# Nanobody variants against a RelE/ParE family toxin

The target is a bacterial RelE/ParE family toxin from a type II toxin-antitoxin system.

Target sequence: MTYKIEILPSAWEDLKKIQDYYMIQFDLQTAKKVSNGIMNTIERLEDFPDSGSMTPDDWLNEQGYRMVISKKHVAIYRKIEDAIYIYHIADTQREYTKLFY

Starting nanobody, numbered sequentially along its chain: ELQLVESGGGLVQAGGSLTVSCAASGRSIWFISMAWSRQAPGKERELVAGISPIGFTDYADTVKGRFTISRDNAKNTLYLQMNSLKPEDTAMYYCAADRDGLATGPNDYDYWGQGTQVTVSG

A model of the two together, with the target as the first chain:
Amino acid sequence: MTYKIEILPSAWEDLKKIQDYYMIQFDLQTAKKVSNGIMNTIERLEDFPDSGSMTPDDWLNEQGYRMVISKKHVAIYRKIEDAIYIYHIADTQREYTKLFY
Amino acid sequence: ELQLVESGGGLVQAGGSLTVSCAASGRSIWFISMAWSRQAPGKERELVAGISPIGFTDYADTVKGRFTISRDNAKNTLYLQMNSLKPEDTAMYYCAADRDGLATGPNDYDYWGQGTQVTVSG
Repeated sequence: MTYKIEILPSAWEDLKKIQDYYMIQFDLQTAKKVSNGIMNTIERLEDFPDSGSMTPDDWLNEQGYRMVISKKHVAIYRKIEDAIYIYHIADTQREYTKLFY
Repeated sequence: ELQLVESGGGLVQAGGSLTVSCAASGRSIWFISMAWSRQAPGKERELVAGISPIGFTDYADTVKGRFTISRDNAKNTLYLQMNSLKPEDTAMYYCAADRDGLATGPNDYDYWGQGTQVTVSG
């Protein structure tokens, strides 16, 4: 393992809201599938820290923010030294870069 | 590669308590849904308890109030605390992991340990 994953409190809250949404709107199995998919995508950054895409916001990209996508959700992260910090997890259809302003 | 190794099984008297452990190696378990399953001789495998990556737990009706699933991410270990044990709890206990969230029943998990035997006398 080259990099440590740090899910920031804001991203943990985002995850909890996403799981709750799917449990209410569908069922436990769907919520589990979505949650595991997001977490699996984030975990790959331990070995592939530079695999993320540019965000649609040029300033965030200049500050080192990148994103990875798990189906309908994006995780926005930054690599700092030997750690990866997950700042937000959001629906891809939202204006997710505005979460940083 | 995720590997799961159960331990802590043994012989215990009815009404007693036992904790079984599942040591995970090769990968961290903090991001995975995990479960304990059991199979008695001549019976079908059944899910006993599950835990999600964010800590949501569920239990089979036959063990509710007696068993507690927990996880220690720092030790990369899953636990099952079993209290008020009954002879019908006698089974091989398996640790299982559902990495992709695709499991829908007791036989659909992606990763399995080899099991630890729990025998309840009485």

All structures and binding outcomes here are computed predictions, not measurements.

## 1. Position 53

Problem: The starting design has no reliable modelled placement on the toxin. What does isoleucine in place of its CDR2 residue Pro53 do?

Solution: The mutation is predicted to impair binding and is set aside. The placement stays uncertain, so no contacts explain why.

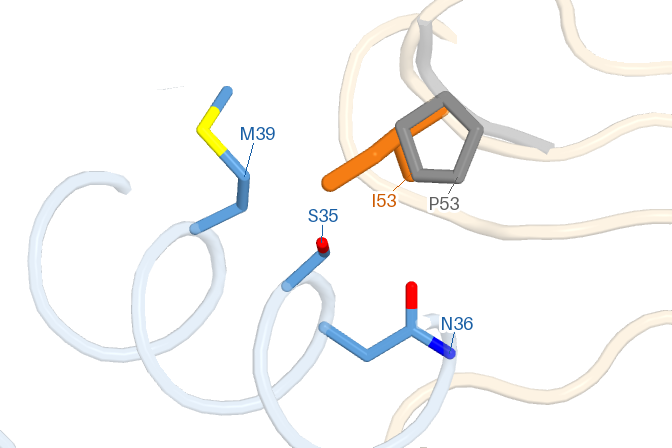
Isoleucine (orange) in place of Pro53 (gray), with target Ser35, Asn36 and Met39 (blue). The close-ups each come from a single predicted structure, whose polar contacts are dashed; the text counts only contacts that most of the models share.

## 2. Position 103

Problem: How does the starting design respond to lysine in place of Ala103, in CDR3?

Solution: The predicted effect is negative, so alanine stays. Neither design docks convincingly, which leaves the cause open.

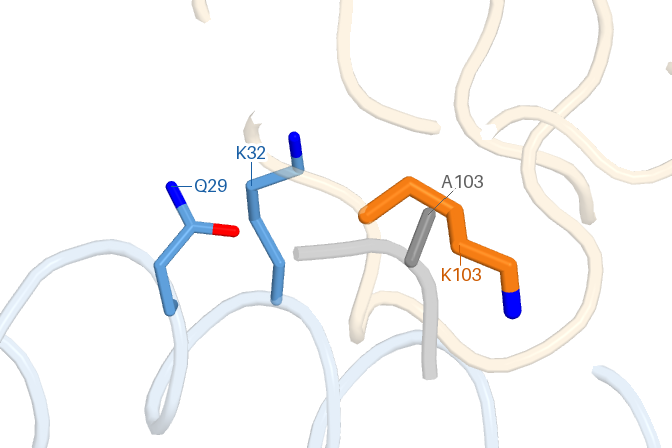
Lysine in place of Ala103, with target Gln29 and Lys32.

## 3. Positions 30, 52 and 54

Problem: What follows from serine in place of Trp30 in CDR1, with threonine in place of Ser52 and proline in place of Ile54 in CDR2?

Solution: This variant is predicted to improve binding greatly and becomes the working design. The nanobody now has a defined placement. Its Thr52 hydrogen-bonds to target Gln19 and rests against Gln19 and Lys32. Its Pro54 lies on target Leu15, Lys16 and Gln19, while its Ser30 grazes target Trp12 and Met39. Shedding tryptophan's bulk and stiffening CDR2 may help the loops fit this helical surface, but no single mutation can be credited.

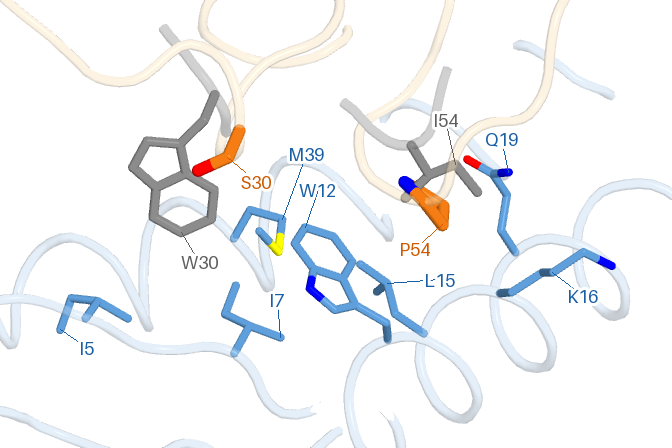
Proline in place of Ile54 and serine in place of Trp30, with target Trp12, Leu15, Lys16, Gln19 and Met39.

## 4. Position 53

Problem: Binder Pro53 rests on target Met39. What happens with tryptophan in place of Pro53?

Solution: The predicted effect is strongly negative, and proline stays. The complex becomes uncertain, perhaps because the double ring is too large for the space.

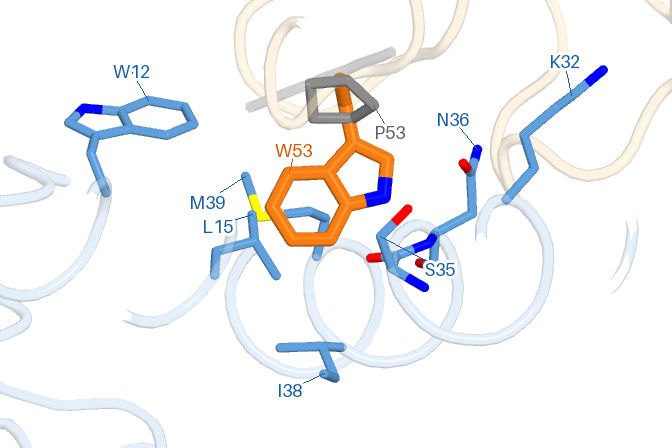
Tryptophan in place of Pro53, overlaid on the earlier pose, with target Trp12, Asn36 and Met39.

## 5. Positions 31, 54 and 56

Problem: Binder Phe31 contacts target Ile5, Met39 and Glu43; binder Pro54, target Leu15, Lys16 and Gln19; and binder Phe56, target Met23 and Leu28. What about arginine in place of Phe31, leucine in place of Pro54 and isoleucine in place of Phe56?

Solution: Together they are predicted to impair binding severely and are dropped. No dependable pose remains, possibly because three rings that cover largely nonpolar patches go at once.

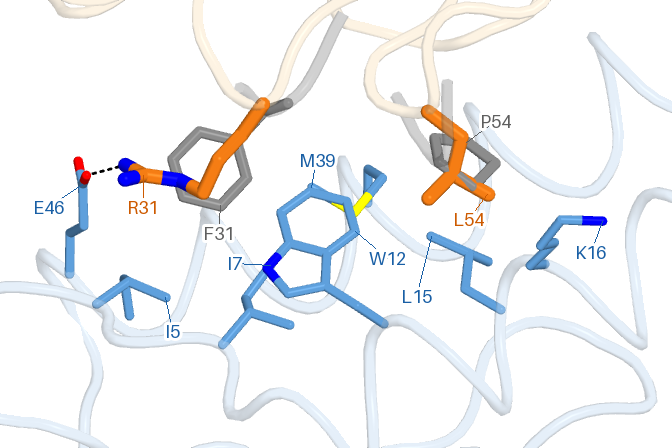
Arginine in place of Phe31 and leucine in place of Pro54, with target Ile5, Leu15, Lys16 and Met39.

## 6. Positions 31, 52 and 101

Problem: Binder Phe31 covers the patch around target Met39, binder Thr52 hydrogen-bonds to target Gln19, and the backbone of binder Gly101 bonds to target Gln29. How do tyrosine in place of Phe31, serine in place of Thr52 and serine in place of Gly101 fare?

Solution: The predicted effect is sharply negative, and none is kept. Docking becomes unreliable. Threonine's methyl group or glycine's backbone freedom might matter, but the effects cannot be separated.

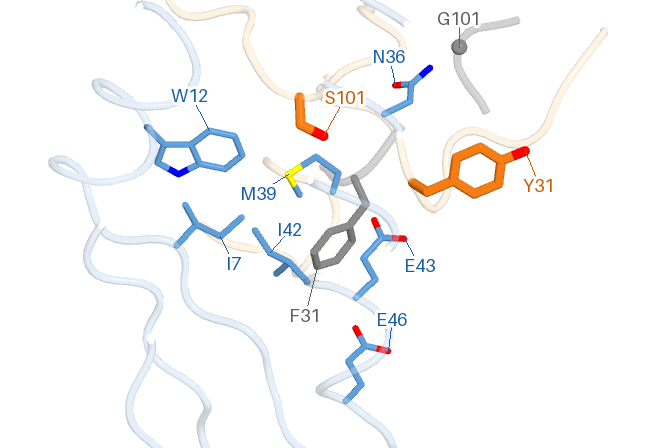
Tyrosine in place of Phe31 and serine in place of Gly101, with target Asn36, Met39, Glu43 and Glu46.

## 7. Positions 30, 54 and 100

Problem: Binder Ser30 brushes target Trp12 and Met39, binder Pro54 sits by target Leu15, and binder Asp100 hydrogen-bonds to target Asn40. What comes of asparagine in place of Ser30, leucine in place of Pro54 and phenylalanine in place of Asp100?

Solution: The variant is predicted to impair binding greatly and is discarded. It has no settled placement. Phenylalanine's inability to match aspartate's hydrogen bonding is one possible contributor.

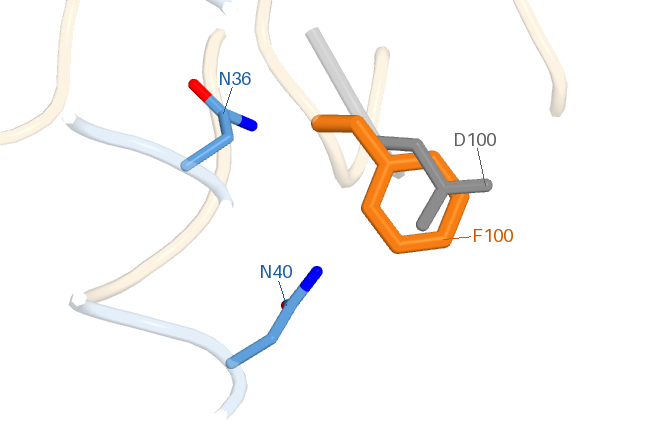
Phenylalanine in place of Asp100, overlaid on the earlier pose, with target Asn36 and Asn40.

## 8. Position 56

Problem: Binder Phe56 lies against target Met23 and Leu28. What does asparagine in place of Phe56 do?

Solution: With a negative predicted effect, it is not adopted. Asparagine only skims target Gln19, Asp20 and Met23, and is probably too short and polar to cover the hydrophobic pair. Binder Ala103 gains a backbone hydrogen bond to target Lys32, but binder Asp58, Arg99 and Leu102 lose contacts with target Leu28, Asn40 and Lys33, respectively.

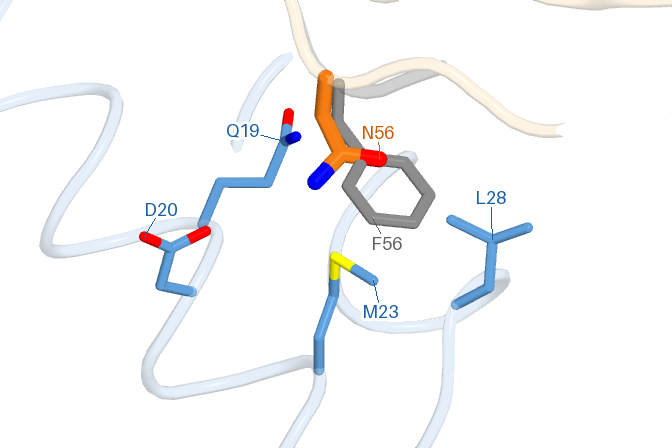
Asparagine in place of Phe56, with target Gln19, Asp20, Met23 and Leu28.

## 9. Positions 27, 98 and 99

Problem: Binder Arg27 forms a salt bridge with target Glu43. The backbones of binder Asp98 and Arg99 hydrogen-bond to target Asn36, the latter also to target Asn40. What about glutamate in place of Arg27, with glutamine in place of both Asp98 and Arg99?

Solution: The predicted effect is heavily negative, and the working design stands. No clear pose emerges; repulsion between the new glutamate and target Glu43 may play a part.

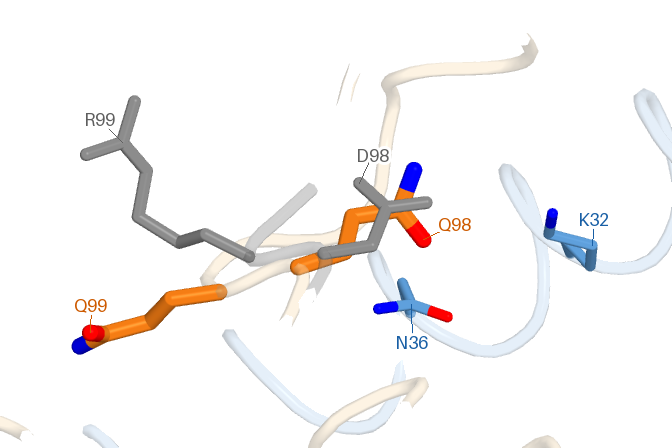
Glutamine in place of Asp98 and Arg99, overlaid on the earlier pose, with target Lys32 and Asn36.

## 10. Positions 53, 99 and 104

Problem: Binder Pro53 touches target Met39, binder Arg99 bonds to target Asn36 and Asn40, and binder Thr104 leans on target Gln29. How do isoleucine in place of Pro53, serine in place of Arg99 and isoleucine in place of Thr104 fare?

Solution: The set is predicted to impair binding substantially and is left behind. Without a trustworthy pose, contacts cannot show which mutation is responsible.

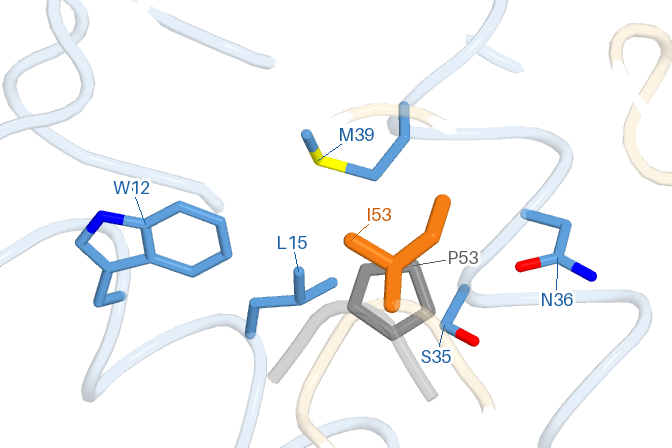
Isoleucine in place of Pro53, with target Trp12, Asn36 and Met39.

## 11. Position 53

Problem: Binder Pro53 still rests on target Met39. What does isoleucine in place of Pro53 do alone in the working design?

Solution: The predicted effect is positive, and the mutation is carried forward. Isoleucine reaches target Trp12 and Asn36 as well as Met39, and binder Pro54 gains contact with target Ser35. A branched aliphatic chain seems to fill space where tryptophan may be too big. Its opposite effect in variant 1 suggests that it needs suitably arranged neighbours, and the loss in variant 10 probably involves the CDR3 mutations.

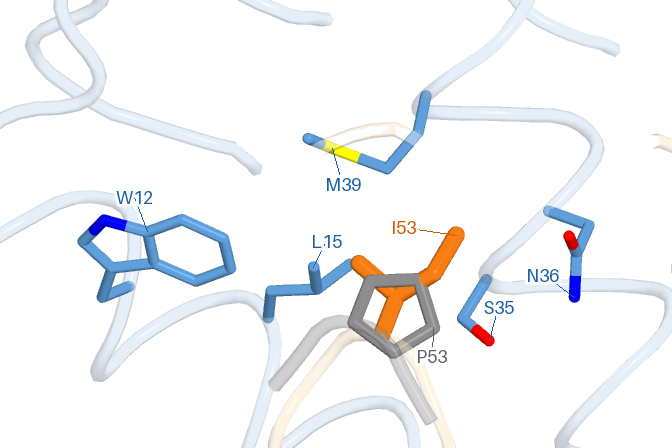
Isoleucine in place of Pro53, with target Trp12, Leu15, Ser35, Asn36 and Met39.

## 12. Position 58

Problem: Binder Asp58 only grazes target Leu28. What happens with tryptophan in place of Asp58?

Solution: The predicted effect is roughly neutral, so aspartate stays. Tryptophan does settle against target Leu28, but extra packing there apparently adds little.

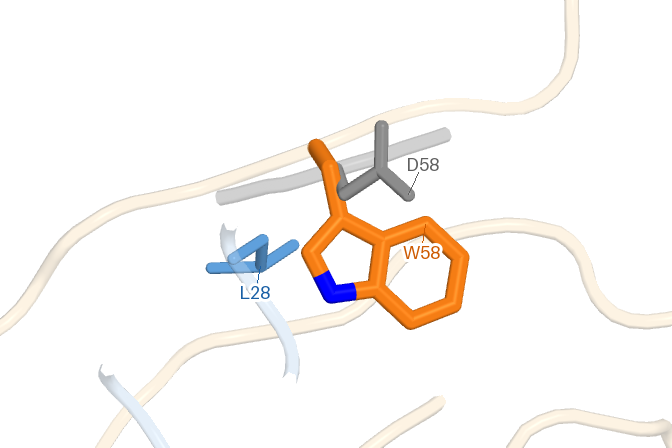
Tryptophan in place of Asp58, with target Leu28.

## 13. Positions 31, 52 and 103

Problem: Binder Phe31 covers target Ile5, Met39 and Glu43, binder Thr52 engages target Gln19 and Lys32, and the backbone of binder Ala103 bonds to that lysine. What about glycine in place of Phe31, serine in place of Thr52 and leucine in place of Ala103?

Solution: This combination is predicted to impair binding severely and is dropped. Its placement is unresolved. Removing the aromatic ring plausibly costs hydrophobic packing, though all three mutations may contribute.

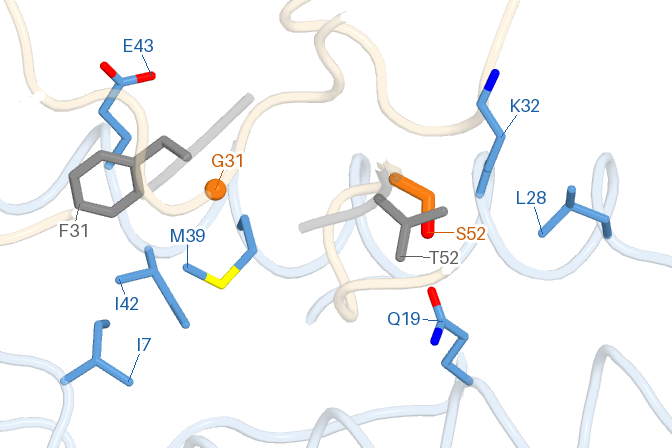
Glycine in place of Phe31 and serine in place of Thr52, overlaid on the earlier pose, with target Gln19, Lys32, Met39 and Glu43.

## 14. Position 31

Problem: The ring of binder Phe31 meets target Ile5, Met39 and Glu43. What does tyrosine in place of Phe31 do alone?

Solution: It is predicted to impair binding, so phenylalanine remains. Tyrosine keeps those contacts and adds a hydrogen bond to target Glu46, while binder Pro54 loses target Ser35. The new bond may not repay the cost of stripping water from the hydroxyl or nudging the loops.

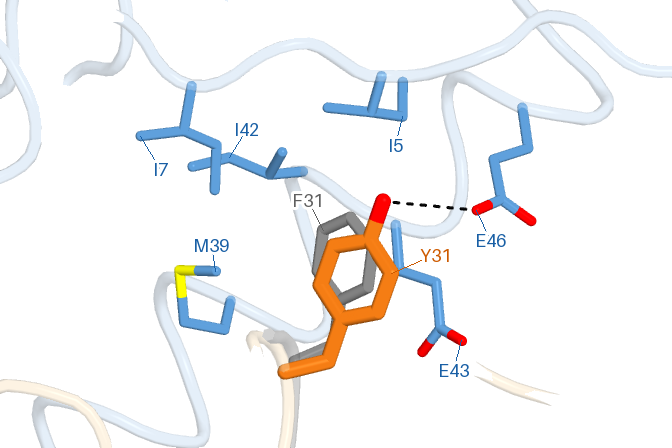
Tyrosine in place of Phe31, with target Ile5, Met39, Glu43 and Glu46.

## 15. Positions 27, 58 and 98

Problem: Binder Arg27 pairs with target Glu43, binder Asp58 brushes target Leu28, and binder Asp98 now lightly meets target Lys32 and Asn36. What follows from glycine in place of Arg27, isoleucine in place of Asp58 and serine in place of Asp98?

Solution: A large negative effect is predicted, and none is kept. The pose is no longer dependable. Giving up the salt bridge with no side chain to replace it may be part of the reason.

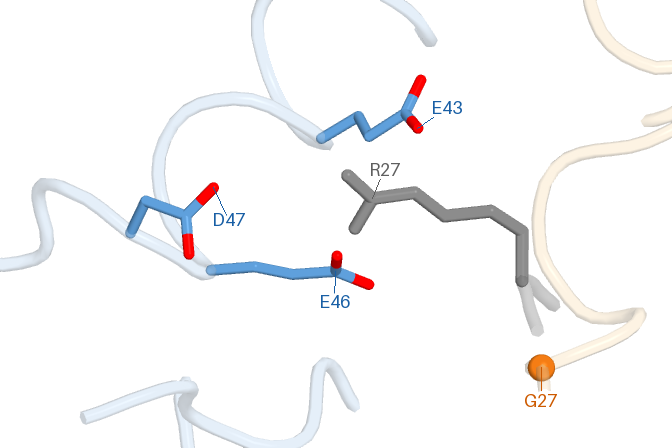
Glycine in place of Arg27, with target Glu43, Glu46 and Asp47.

## 16. Positions 27, 32 and 56

Problem: Binder Arg27 pairs with target Glu43, binder Ile32 skims target Asn36, and binder Phe56 covers target Met23 and Leu28. How do histidine in place of Arg27, phenylalanine in place of Ile32 and glutamine in place of Phe56 fare?

Solution: The predicted effect is strongly positive, and all three enter the working design. Histidine hydrogen-bonds to target Glu43 and lies against it. Glutamine keeps contact with target Met23 and Leu28, perhaps because it is longer than asparagine. Binder Phe32 has no persistent target contact but might brace CDR1, where neighbouring Ser33 now meets target Lys32. Each mutation's share is unknown.

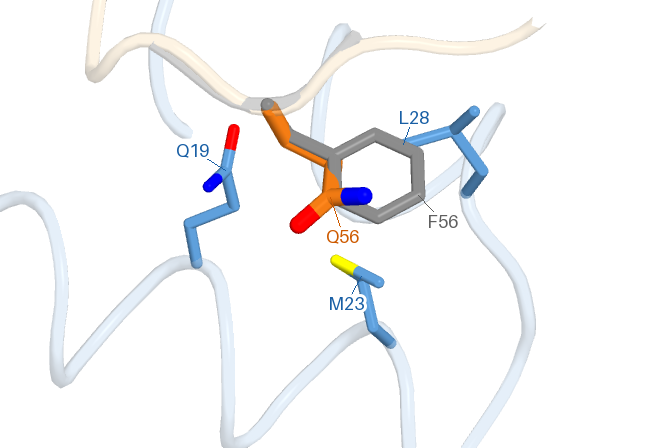
Glutamine in place of Phe56, with target Gln19, Met23 and Leu28.

## 17. Positions 31, 54 and 56

Problem: Binder Phe31 contacts target Ile5, Met39 and Glu43; binder Pro54, target Leu15, Lys16, Gln19 and Ser35; and binder Gln56, target Met23 and Leu28. What about tyrosine in place of Phe31, leucine in place of Pro54 and valine in place of Gln56?

Solution: The variant is predicted to impair binding greatly and is set aside. Tyrosine bonds to target Glu46 but leaves Ile5, leucine trades target Lys16 and Ser35 for Trp12, and valine keeps glutamine's partners. Binder Ser30 loses its packing with target Trp12, and target Lys32 loses both its packing with binder Ser33 and its salt bridge with binder Asp98. Such scattered losses suggest a shifted interface.

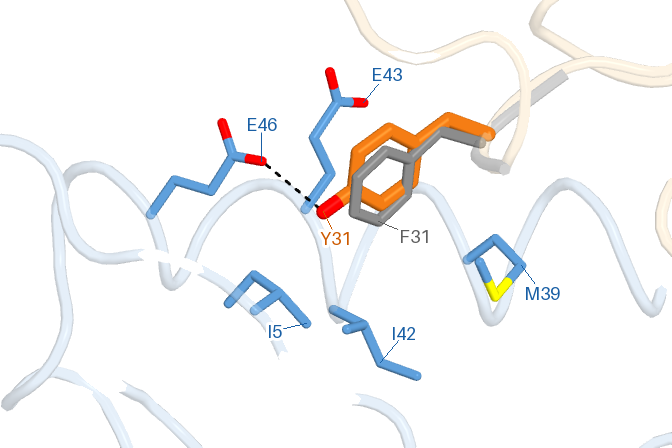
Tyrosine in place of Phe31, with target Ile5, Met39, Glu43 and Glu46.

## 18. Positions 27, 52 and 54

Problem: Binder His27 hydrogen-bonds to target Glu43, while binder Thr52 and Pro54 both engage the surface around target Gln19. What comes of asparagine in place of His27, tryptophan in place of Thr52 and histidine in place of Pro54?

Solution: The predicted effect is strongly negative, and the working design is unchanged. No convincing complex forms, possibly because two bulky rings crowd CDR2 against the target's helices.

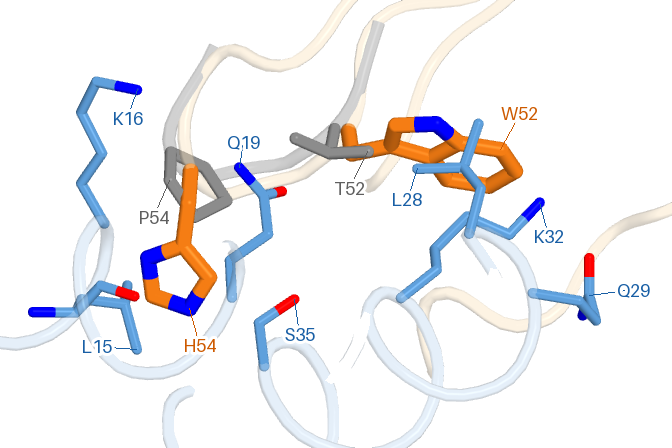
Histidine in place of Pro54 and tryptophan in place of Thr52, overlaid on the earlier pose, with target Leu15, Lys16, Gln19 and Lys32.

## What this target wants

Variant 16 is the best overall, with far better predicted binding than the start. It carries His27, Ser30, Phe32, Thr52, Ile53, Pro54 and Gln56.

Final sequence: ELQLVESGGGLVQAGGSLTVSCAASGHSISFFSMAWSRQAPGKERELVAGITIPGQTDYADTVKGRFTISRDNAKNTLYLQMNSLKPEDTAMYYCAADRDGLATGPNDYDYWGQGTQVTVSG

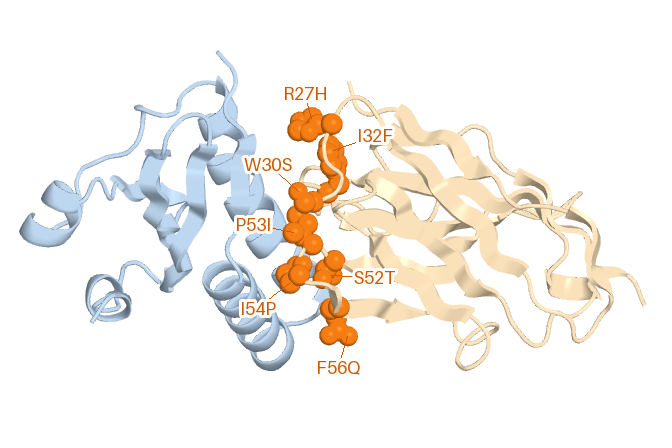
The final complex, with the target pale blue, the binder pale orange and side chains that differ from the start as orange spheres.

The predictions favor close nonpolar packing around target Met39, supplied by binder Phe31 and Ile53, both supported by single mutations. Isoleucine helps only in a suitable setting, here including compact Ser30, Thr52 and Pro54 on the binder. At binder position 56, they favor a side chain that spans target Met23 and Leu28, as glutamine or phenylalanine does.

Polar contacts complete the modelled interface. Binder position 27 suits a hydrogen-bond donor for target Glu43, such as histidine or arginine, and binder Ser33 bonds to target Asn36. In CDR3, Asp98 and Arg99 form salt bridges with target Lys32 and Glu43, binder Asp100 bonds to target Asn40, and the loop's backbone bonds along the helix from target Gln29 to Asn40.

The predictions disfavor tyrosine at binder position 31, tryptophan at 53 and asparagine at 56, and are indifferent to tryptophan at 58. They also disfavor variants that enlarge Thr52 or Pro54 or alter the docked CDR3, although that evidence comes only from combined mutations.